# A nanobody against a DUF1653 protein, round by round

A tyrosine on a target loop, flanked by a proline and a valine, is the landmark of this site. It belongs to a DUF1653 domain-containing protein from Faecalibaculum rodentium, and the binder is a 126-residue nanobody. Every structure and outcome here is computed, with binding judged from models of the complex and nothing measured.

Target sequence: MKRELHVGRGYKHFCGKTYIPQKVVRNADNPEQLMVVYCYPNAGEWWVRSLDEFMSEVDHDKYPYVKQKYRFECAEDEEQE

Starting nanobody: QVQLVESGGGLVQAGDSLRLSCAASGRLSDDYIIAWFRQAPGKEREFVAAIDLSDGDLYYADSVRGRFTISKDNAKNTVNLRMNSLKSEDTAIYYCAAINLKAEYSDERNDMAQYWGQGTQVTVSS

Folding the sequences together gives this model.
Amino acid sequence: MKRELHVGRGYKHFCGKTYIPQKVVRNADNPEQLMVVYCYPNAGEWWVRSLDEFMSEVDHDKYPYVKQKYRFECAEDEEQE
Amino acid sequence: QVQLVESGGGLVQAGDSLRLSCAASGRLSDDYIIAWFRQAPGKEREFVAAIDLSDGDLYYADSVRGRFTISKDNAKNTVNLRMNSLKSEDTAIYYCAAINLKAEYSDERNDMAQYWGQGTQVTVSS
């Protein structure tokens, strides 16, 4: 099942931090590419990443000790079958 | 506040064995993964082996699988890396790291490690 991005909800990155997506925007140089603008809750970190990469799986060859399936996981994802 | 100190490095010949130890000065909770990384001159730091203290799961890079063994010594509060059948390609500075994937201050740029040791040199001559 394809995952859906939930703006405003907490997404736990596999590094341990929880980030909150704020907006989905277009890349002006490639408008078919959607980008996710997200932040760490204390306003010190703002990041942008493609939607595809935000929703993608962890590279377990690089991080074999990470058990989390997706690079960013939301609690709602755990409730899906 | 955890300090990690590596020991056991040295100069050895190809085919020899070495044992590295990572001693922790503070209590390591079951939330930590203790990992070894290495960095050869001119190369990026690379993962070697890890033990997940919460469940005892072990992880190895393909380049060392079957030759290196990671284990925890509870009596000494150390994590050890037994390195057998050493090759010249294993020459590097070896770093011990403590990774807490539940802590909010870990980040991807430091391989998610909260604490790093200072490193111990392993040199394998042919």

Numbering runs sequentially along each chain, without an antibody scheme. The tyrosine is the target's Tyr65, initially surrounded by the nanobody's Ile33, Phe47, Tyr59, Ile99 and Met112. Nearby, aspartates 52, 55 and 57 of the nanobody's CDR2 loop pair with the target's Lys67, while its CDR3 loop reaches the target's His13, Phe14 and Cys15.

Each round makes substitutions in the baseline, the best nanobody so far, and is compared with it.

## Round 1: D52E/L101N/E108V

Asp52 in CDR2 pairs with the target's Lys67. In CDR3, Leu101 rests on the target's Val66, and Glu108 lies against His13 and Phe14 while pairing with Arg71. What follows from a longer acid, an amide and a valine, respectively?

Result: The trio is predicted to impair binding and is dropped. No reliable pose emerges, so the new contacts are unknown. Losing a hydrophobic contact and the charge facing Arg71 could both contribute.

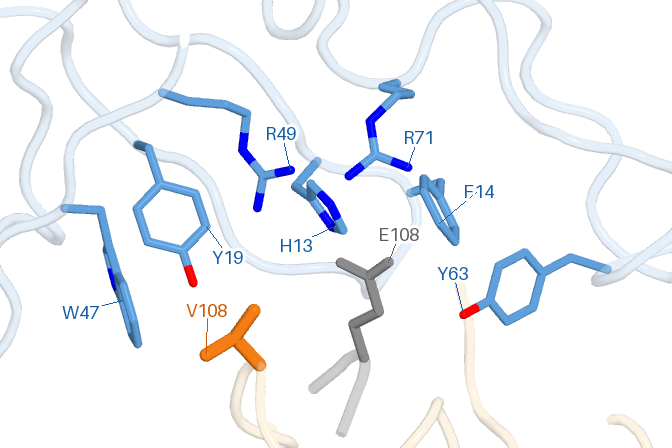
E108V on the earlier design's pose near the target's His13, Phe14 and Arg71, with the old side chain gray, the new one orange and target residues blue. The close-ups each come from a single predicted structure, whose polar contacts are dashed; the description keeps to bonds found in a majority of the models.

## Round 2: A103G/D111Y

Both positions are in CDR3. Ala103 grazes the target's Cys15, Gly16 and Lys17, and Asp111 makes a backbone hydrogen bond to its Tyr65. How do a glycine and a tyrosine fare?

Result: By the model, this design is far more likely to bind, and it becomes the baseline. Tyr111 keeps the backbone bond and adds packing on the target's Lys62 and Tyr63, while Gly103 stays peripheral. The nanobody's Tyr59 gains a hydrogen bond to the target's Lys67, though Asp52 and Asp55 lose their salt bridges there. The added aromatic surface is a plausible cause, but the glycine may share the credit.

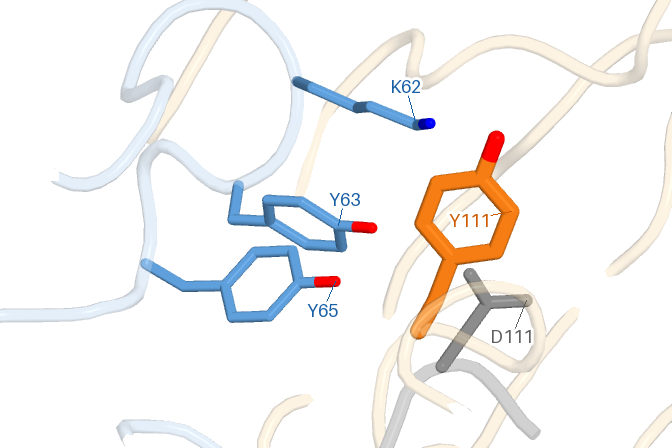
D111Y beside the target's Lys62, Tyr63 and Tyr65.

## Round 3: G103K/Y105D

In CDR3, Gly103 brushes the target's Cys15 and Gly16, and Tyr105 packs on Cys15 with a backbone-to-backbone hydrogen bond. What if both become charged?

Result: The model makes binding less likely, so the baseline stays. Both new residues only skim Cys15, and the nanobody's Ser106 loses hydrogen bonds to the target's Lys17 and Glu45. This stretch of CDR3 seems to sit less snugly.

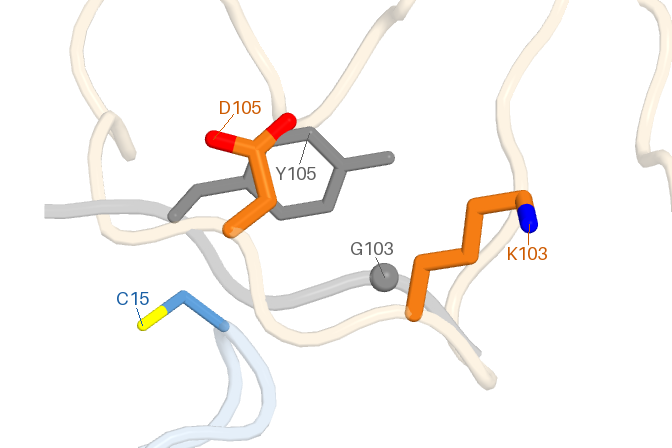
Y105D and G103K near the target's Cys15.

## Round 4: Y59F/I99N

Tyr59 in CDR2 lies on the target's Pro64 and Tyr65 and hydrogen-bonds to Lys67. Ile99 in CDR3 also touches Tyr65. What happens when the first loses its hydroxyl and the second turns polar?

Result: The pair is predicted to impair binding severely and is discarded. The model cannot place the nanobody with confidence. Phenylalanine cannot make the hydroxyl's bond, and asparagine is probably a poorer partner for the Tyr65 ring.

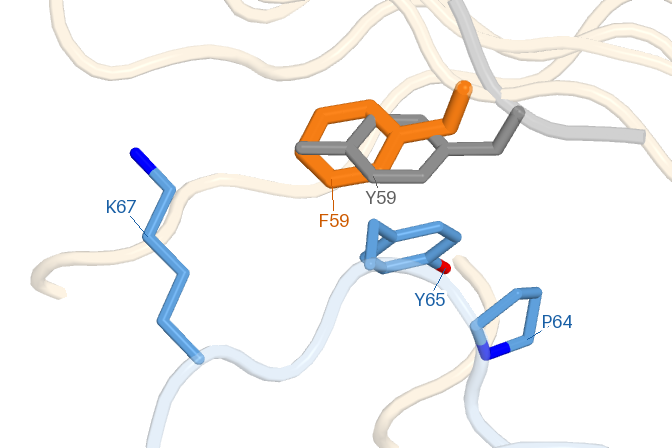
Y59F by the target's Pro64, Tyr65 and Lys67.

## Round 5: Y105E/M112G

CDR3's Tyr105 holds the target's Cys15 through packing and a backbone bond, and Met112 lies on Phe14 and Cys15. What comes of an acid at 105 and no side chain at 112?

Result: These substitutions are predicted to improve binding, and both enter the baseline. Their own contacts do not explain it: Glu105 has no steady partner, and Gly112 hardly reaches Cys15. Elsewhere, the nanobody's Phe37 meets the target's Tyr65, Leu101 trades Tyr65 for Cys15, and Asp55 regains Lys67. Removing bulk may let the neighbors settle differently.

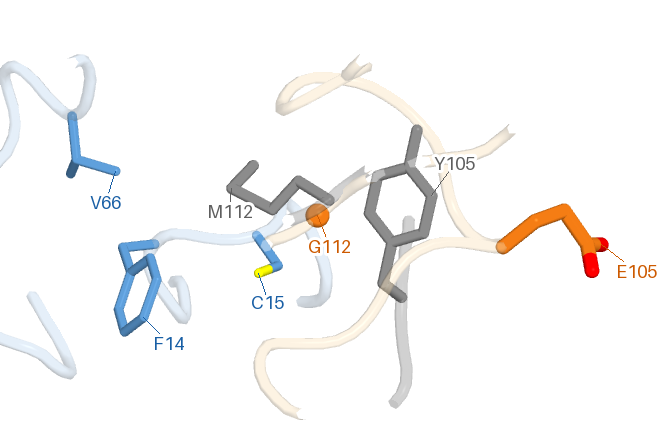
M112G and Y105E with the target's Phe14, Cys15 and Val66.

## Round 6: L28I/E104G

Leu28 in CDR1 has no lasting contact with the target, while Glu104 in CDR3 hydrogen-bonds to the target's Tyr40. How does the model respond to isoleucine and glycine?

Result: Predicted binding is essentially unchanged, and the baseline is kept. Ile28 also lacks a partner, and Gly104 lightly touches the target's Cys15, Gly16 and Lys17. The bond to Tyr40 appears dispensable.

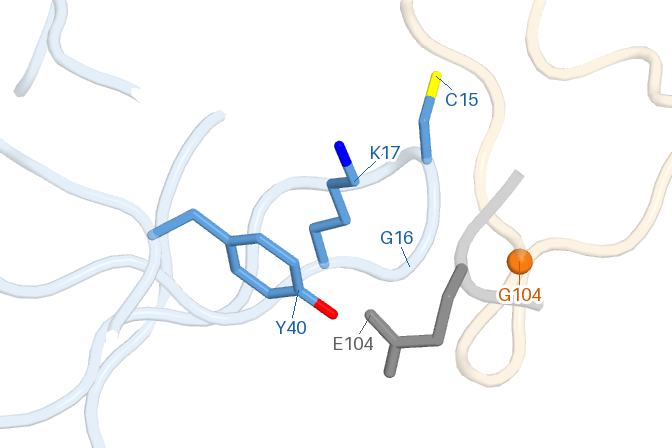
E104G among the target's Cys15, Gly16, Lys17 and Tyr40.

## Round 7: I99K/N100K/E108Q

In CDR3, Ile99 packs on the target's Tyr65 and Asn100 grazes Cys15. Glu108 now pairs with the target's Arg49 and Arg71, hydrogen-bonds to His13, packs on His13 and Phe14, and makes a backbone bond to Tyr63. What do two lysines and a neutral amide do?

Result: The variant is far less likely to bind, by the model, and is set aside. It has no dependable pose. Making CDR3 more positive probably suits this arginine- and lysine-bearing site poorly.

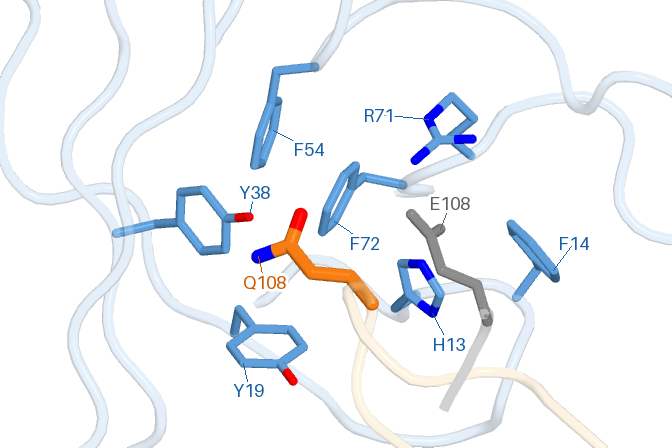
E108Q laid onto the earlier design's pose, near the target's His13, Phe14 and Arg71.

## Round 8: I33Y/E108Q

Ile33 in CDR1 touches the target's Tyr65, and Glu108 pairs with its Arg49 and Arg71. How does a ring at 33 combine with glutamine at 108?

Result: A large loss of binding is predicted, leaving the baseline in place. Tyr33 packs on Tyr65 and bonds to its backbone. Gln108 lies against the target's His13, Tyr38 and Trp47 and hydrogen-bonds to Tyr38 and Arg49, but forms no salt bridge. The nanobody's Asp55 and Asp57 also release the target's Lys67. The new hydrogen bonds apparently cannot replace the charge pairs.

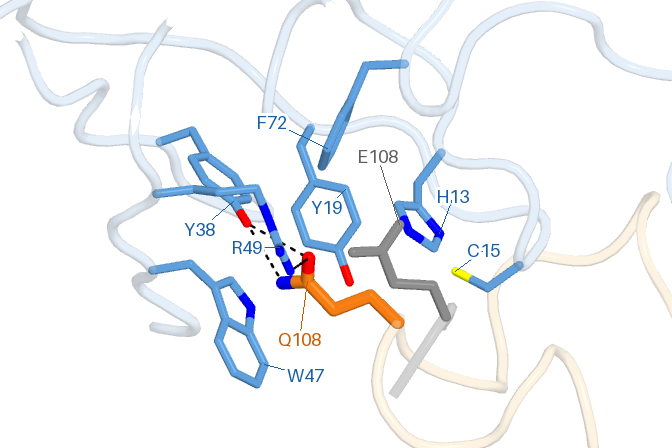
E108Q by the target's His13, Tyr38, Trp47 and Arg49, with the old binder laid onto the new pose.

## Round 9: L101F/E108N

Leu101 sits on the target's Cys15 and Val66, and Glu108 bridges its Arg49 and Arg71. What about a larger hydrophobe together with a short amide?

Result: The substitutions are predicted to impair binding greatly, and neither is kept. The pose shifts. Phe101 spreads over the target's Phe14, Cys15, Tyr63, Tyr65 and Val66, while Asn108 only brushes Lys62 and Tyr63. The lost salt bridges, the ring's bulk or both may be responsible.

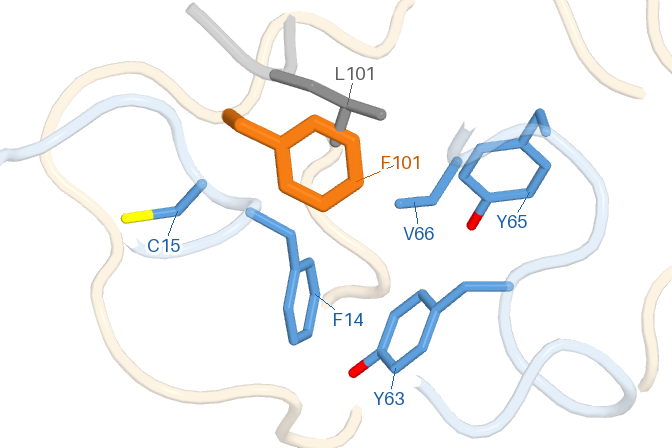
L101F with the target's Phe14, Cys15, Tyr63, Tyr65 and Val66, the old binder laid onto the new pose.

## Round 10: Y111L/G112E

Tyr111 packs on the target's Lys62 and Tyr63 and makes a backbone bond to Tyr65, while Gly112 grazes Cys15. How do leucine and glutamate compare?

Result: Binding becomes much less likely in the model, and the baseline holds. Leu111 touches the target's Phe14 and Tyr63 but gives up Lys62 and the backbone bond. Glu112 finds no steady partner. The nanobody's Phe37 and Leu101 lose contacts gained in round 5, suggesting that the local packing is disturbed.

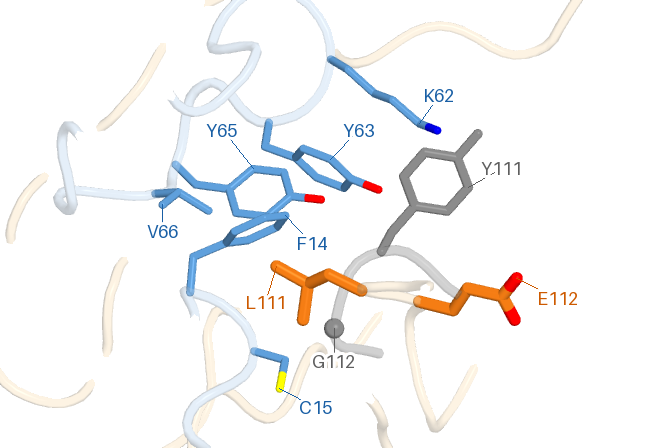
Y111L and G112E near the target's Phe14, Cys15, Lys62 and Tyr63.

## Round 11: L101P/S106T/Y111I

Within CDR3, Leu101 contacts the target's Cys15 and Val66, Ser106 skims Cys15, and Tyr111 lies along Lys62 and Tyr63. What follows from a proline and two beta-branched residues?

Result: The model predicts sharply impaired binding, so all three are dropped. No trustworthy pose is found. Proline may distort the loop, and isoleucine lacks the tyrosine's flat face.

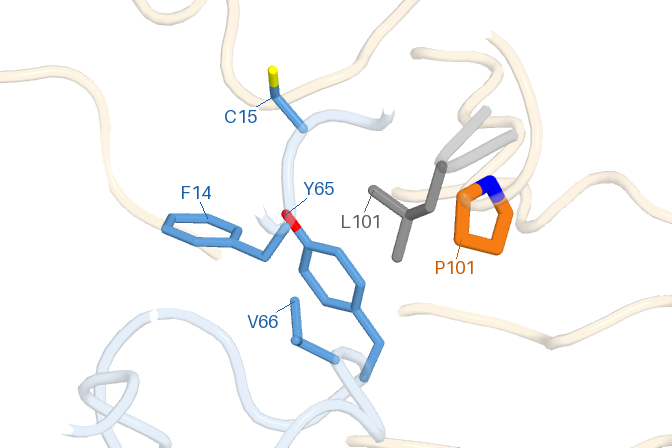
L101P beside the target's Phe14, Cys15, Tyr65 and Val66.

## Round 12: N100Y/S106V/Y111Q

Asn100 and Ser106 make only glancing contact with the target's Cys15, whereas Tyr111 rests on its Lys62 and Tyr63. What if the first two become more hydrophobic and the third an amide?

Result: This design is much less likely to bind, by the model, and is not kept. Tyr100 and Val106 remain marginal. Gln111 retains Tyr63 and the backbone bond to the target's Tyr65 but loses Lys62, and the nanobody's Phe37 leaves Tyr65. Packing seems to be lost with little gained in return.

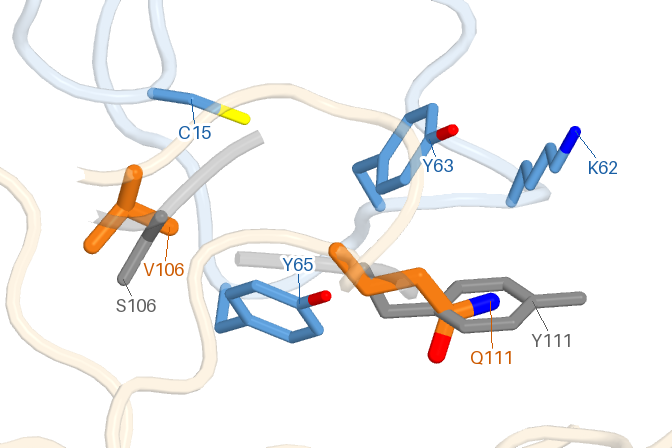
Y111Q and S106V with the target's Cys15, Lys62, Tyr63 and Tyr65.

## Round 13: S106K/Y111R

Ser106 is at the fringe of the target's Cys15, and Tyr111 covers its Lys62 and Tyr63. How do two positive side chains fare?

Result: They are predicted to impair binding heavily, and the baseline stands. Lys106 just reaches the target's Lys17, Tyr19 and Glu45. Arg111 keeps only the backbone bond to Tyr65, which suggests that the tyrosine's value lies in its ring. Repulsion from the target's lysines may add to the cost.

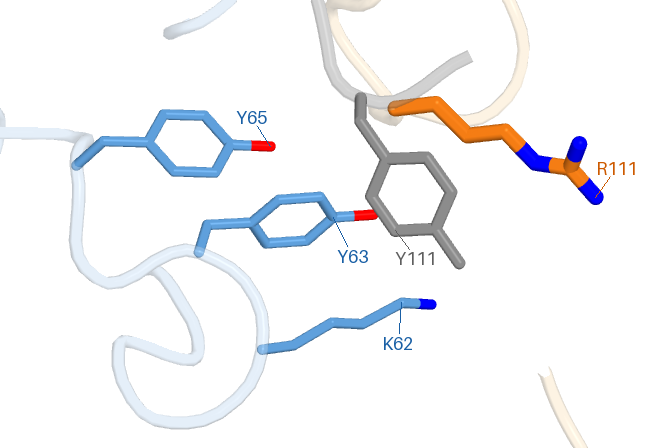
Y111R next to the target's Lys62, Tyr63 and Tyr65.

## Round 14: Y59E/L101R/G103F

Tyr59 engages the target's Pro64, Tyr65 and Lys67, Leu101 meets Cys15 and Val66, and Gly103 brushes Cys15 through Lys17. What comes of two charges and a ring?

Result: Predicted binding falls steeply, and the variant is abandoned. Its pose is too uncertain to read. Putting charges where two side chains packed on largely nonpolar surface is a likely cause.

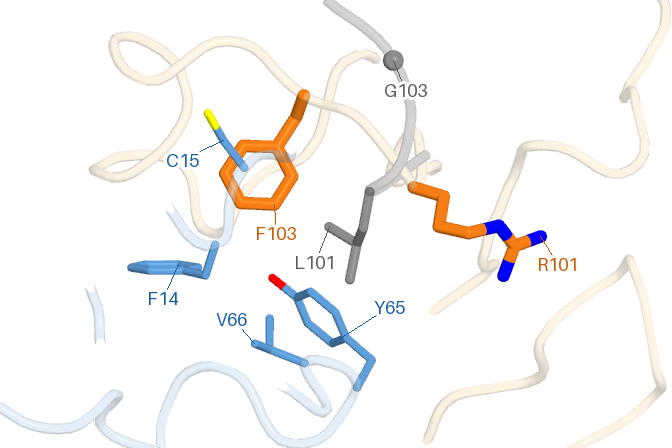
L101R and G103F near the target's Phe14, Cys15, Tyr65 and Val66.

## Round 15: L101D/G103L

Leu101 packs on the target's Cys15 and Val66, and Gly103 passes lightly over Cys15 through Lys17. What happens with aspartate at 101 and leucine at 103?

Result: The model rates this design less likely to bind, so the baseline remains. Asp101 makes a salt bridge and a backbone bond with the target's Lys12, while Leu103 adds little contact. The new charge pair may not repay the lost hydrophobic packing.

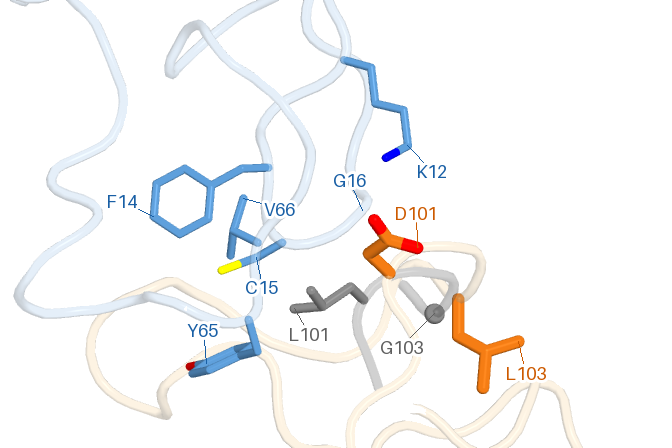
L101D and G103L with the target's Lys12, Cys15, Gly16 and Val66.

## Round 16: Y59W/L101M/E108Q

Tyr59 lies on the target's Pro64 and Tyr65 and bonds to Lys67, Leu101 touches Cys15 and Val66, and Glu108 pairs with Arg49 and Arg71. How do three chemically similar replacements perform?

Result: Together they are predicted to impair binding markedly and are not retained. Trp59 keeps its packing but bonds to Pro64's backbone in place of Lys67, and Met101 trades Cys15 for Tyr65. As in round 8, Gln108 moves to the target's Tyr38 and Trp47, and the nanobody's Asp55 and Asp57 lose Lys67. That repetition points to the shared E108Q.

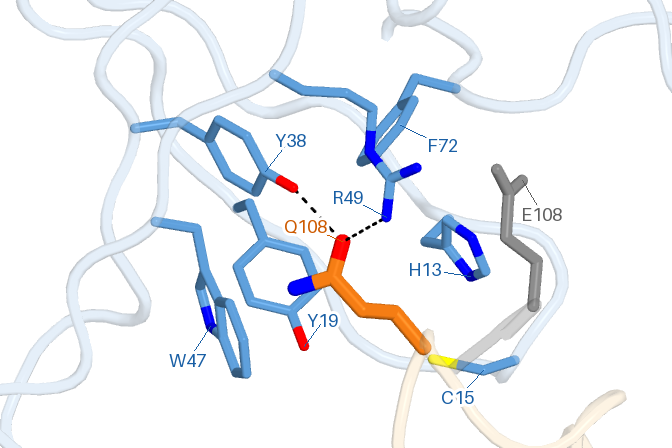
E108Q near the target's His13, Tyr38, Trp47 and Arg49, with the old binder laid onto the new pose.

## Round 17: A50M/G112L

Ala50 in CDR2 just reaches the target's Tyr65, and Gly112 just reaches its Cys15. What do larger hydrophobic side chains do here?

Result: By the model, binding is far less likely, and both are rejected. No convincing pose results. Crowding around Tyr65 is possible, although methionine fitted at 112 in earlier baselines, so size at that position is not a full explanation.

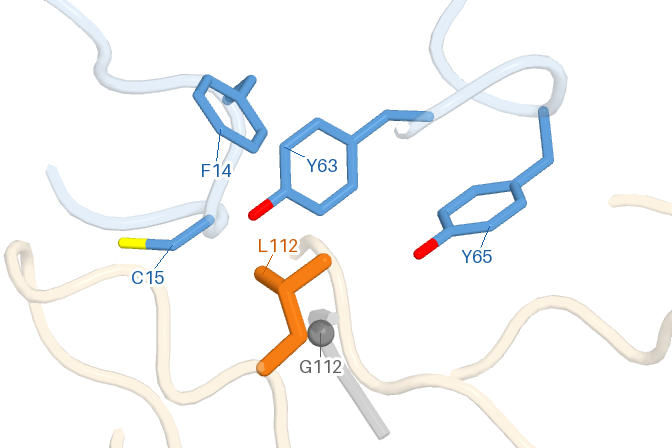
G112L among the target's Phe14, Cys15, Tyr63 and Tyr65.

## Round 18: D57E/E104G/D107S

Asp57 in CDR2 pairs with the target's Lys67. In CDR3, Glu104 bonds to the target's Tyr40 and Asp107 grazes Cys15. What follows from lengthening one acid and removing two?

Result: The combination is predicted to improve binding and becomes the baseline. Glu57 keeps the salt bridge, the nanobody's Asp52 regains its own, and Ser107 stays peripheral. The nanobody's Lys102, Gly103 and Gly104 now make backbone-to-backbone hydrogen bonds with Cys15. Glycine's flexibility may permit this fit, but E104G brought no gain in round 6, so its companions probably matter.

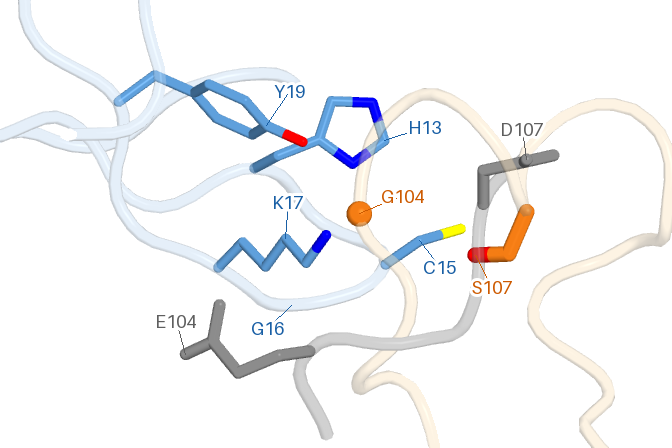
E104G and D107S by the target's Cys15, Gly16 and Lys17, with the old binder laid onto the new pose.

## Round 19: L101F/G104A

Leu101 packs on the target's Cys15 and Val66 and now bonds backbone to backbone with Gly16, as Gly104 does with Cys15. What if each grows larger?

Result: The pair is predicted to impair binding strongly, and the baseline is unchanged. Phe101 adds packing on the target's Phe14 and Tyr65, and Ala104 touches Lys17, but both backbone bonds disappear. The loop's close fit seems to matter more than extra side-chain contact.

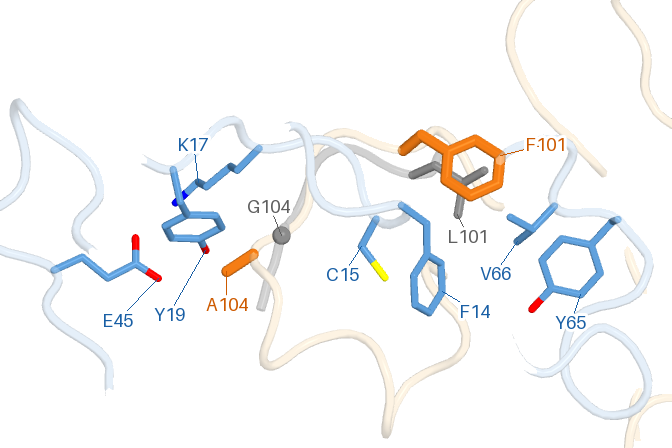
L101F and G104A with the target's Phe14, Cys15, Lys17, Tyr65 and Val66.

## The overall best design

The best design comes from round 18 and carries D57E/A103G/E104G/Y105E/D107S/D111Y/M112G. It has a confidently modelled interface and is predicted to be far more likely to bind than the starting nanobody.

Final nanobody: QVQLVESGGGLVQAGDSLRLSCAASGRLSDDYIIAWFRQAPGKEREFVAAIDLSDGELYYADSVRGRFTISKDNAKNTVNLRMNSLKSEDTAIYYCAAINLKGGESSERNYGAQYWGQGTQVTVSS

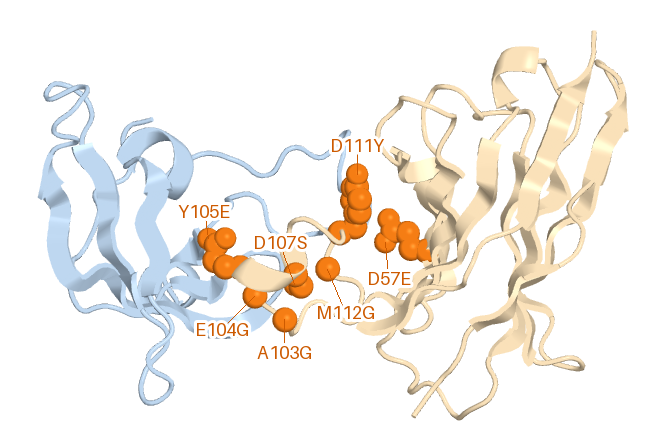
The final complex, with the target pale blue, the binder pale orange and side chains that differ from the start as orange spheres.

## What does this target want from a binder?

The predictions favor hydrophobic and aromatic side chains around the target's Tyr65, supplied by the nanobody's Ile33, Phe37, Phe47, Tyr59 and Ile99. They also favor tyrosine at 111, against the target's Lys62 and Tyr63, and leucine at 101, against its Cys15 and Val66.

Acids suit the target's positive groups. The nanobody's Glu108 pairs with Arg49 and Arg71, and Asp52, Asp55 and Glu57 gather around Lys67. In the final model, the nanobody's Glu105 also pairs with Arg49 and packs among the target's His13, Tyr19, Tyr38 and Trp47. Near the target's Cys15, the models favor glycine at nanobody positions 103, 104 and 112, with CDR3 backbone bonding to Cys15 and Gly16.

The predictions argue against neutralizing Glu108, replacing Tyr59, Ile99, Leu101 or Tyr111, enlarging those glycines, or adding positive charge to CDR3. Since every round changes several residues at once, each single-position preference remains an inference.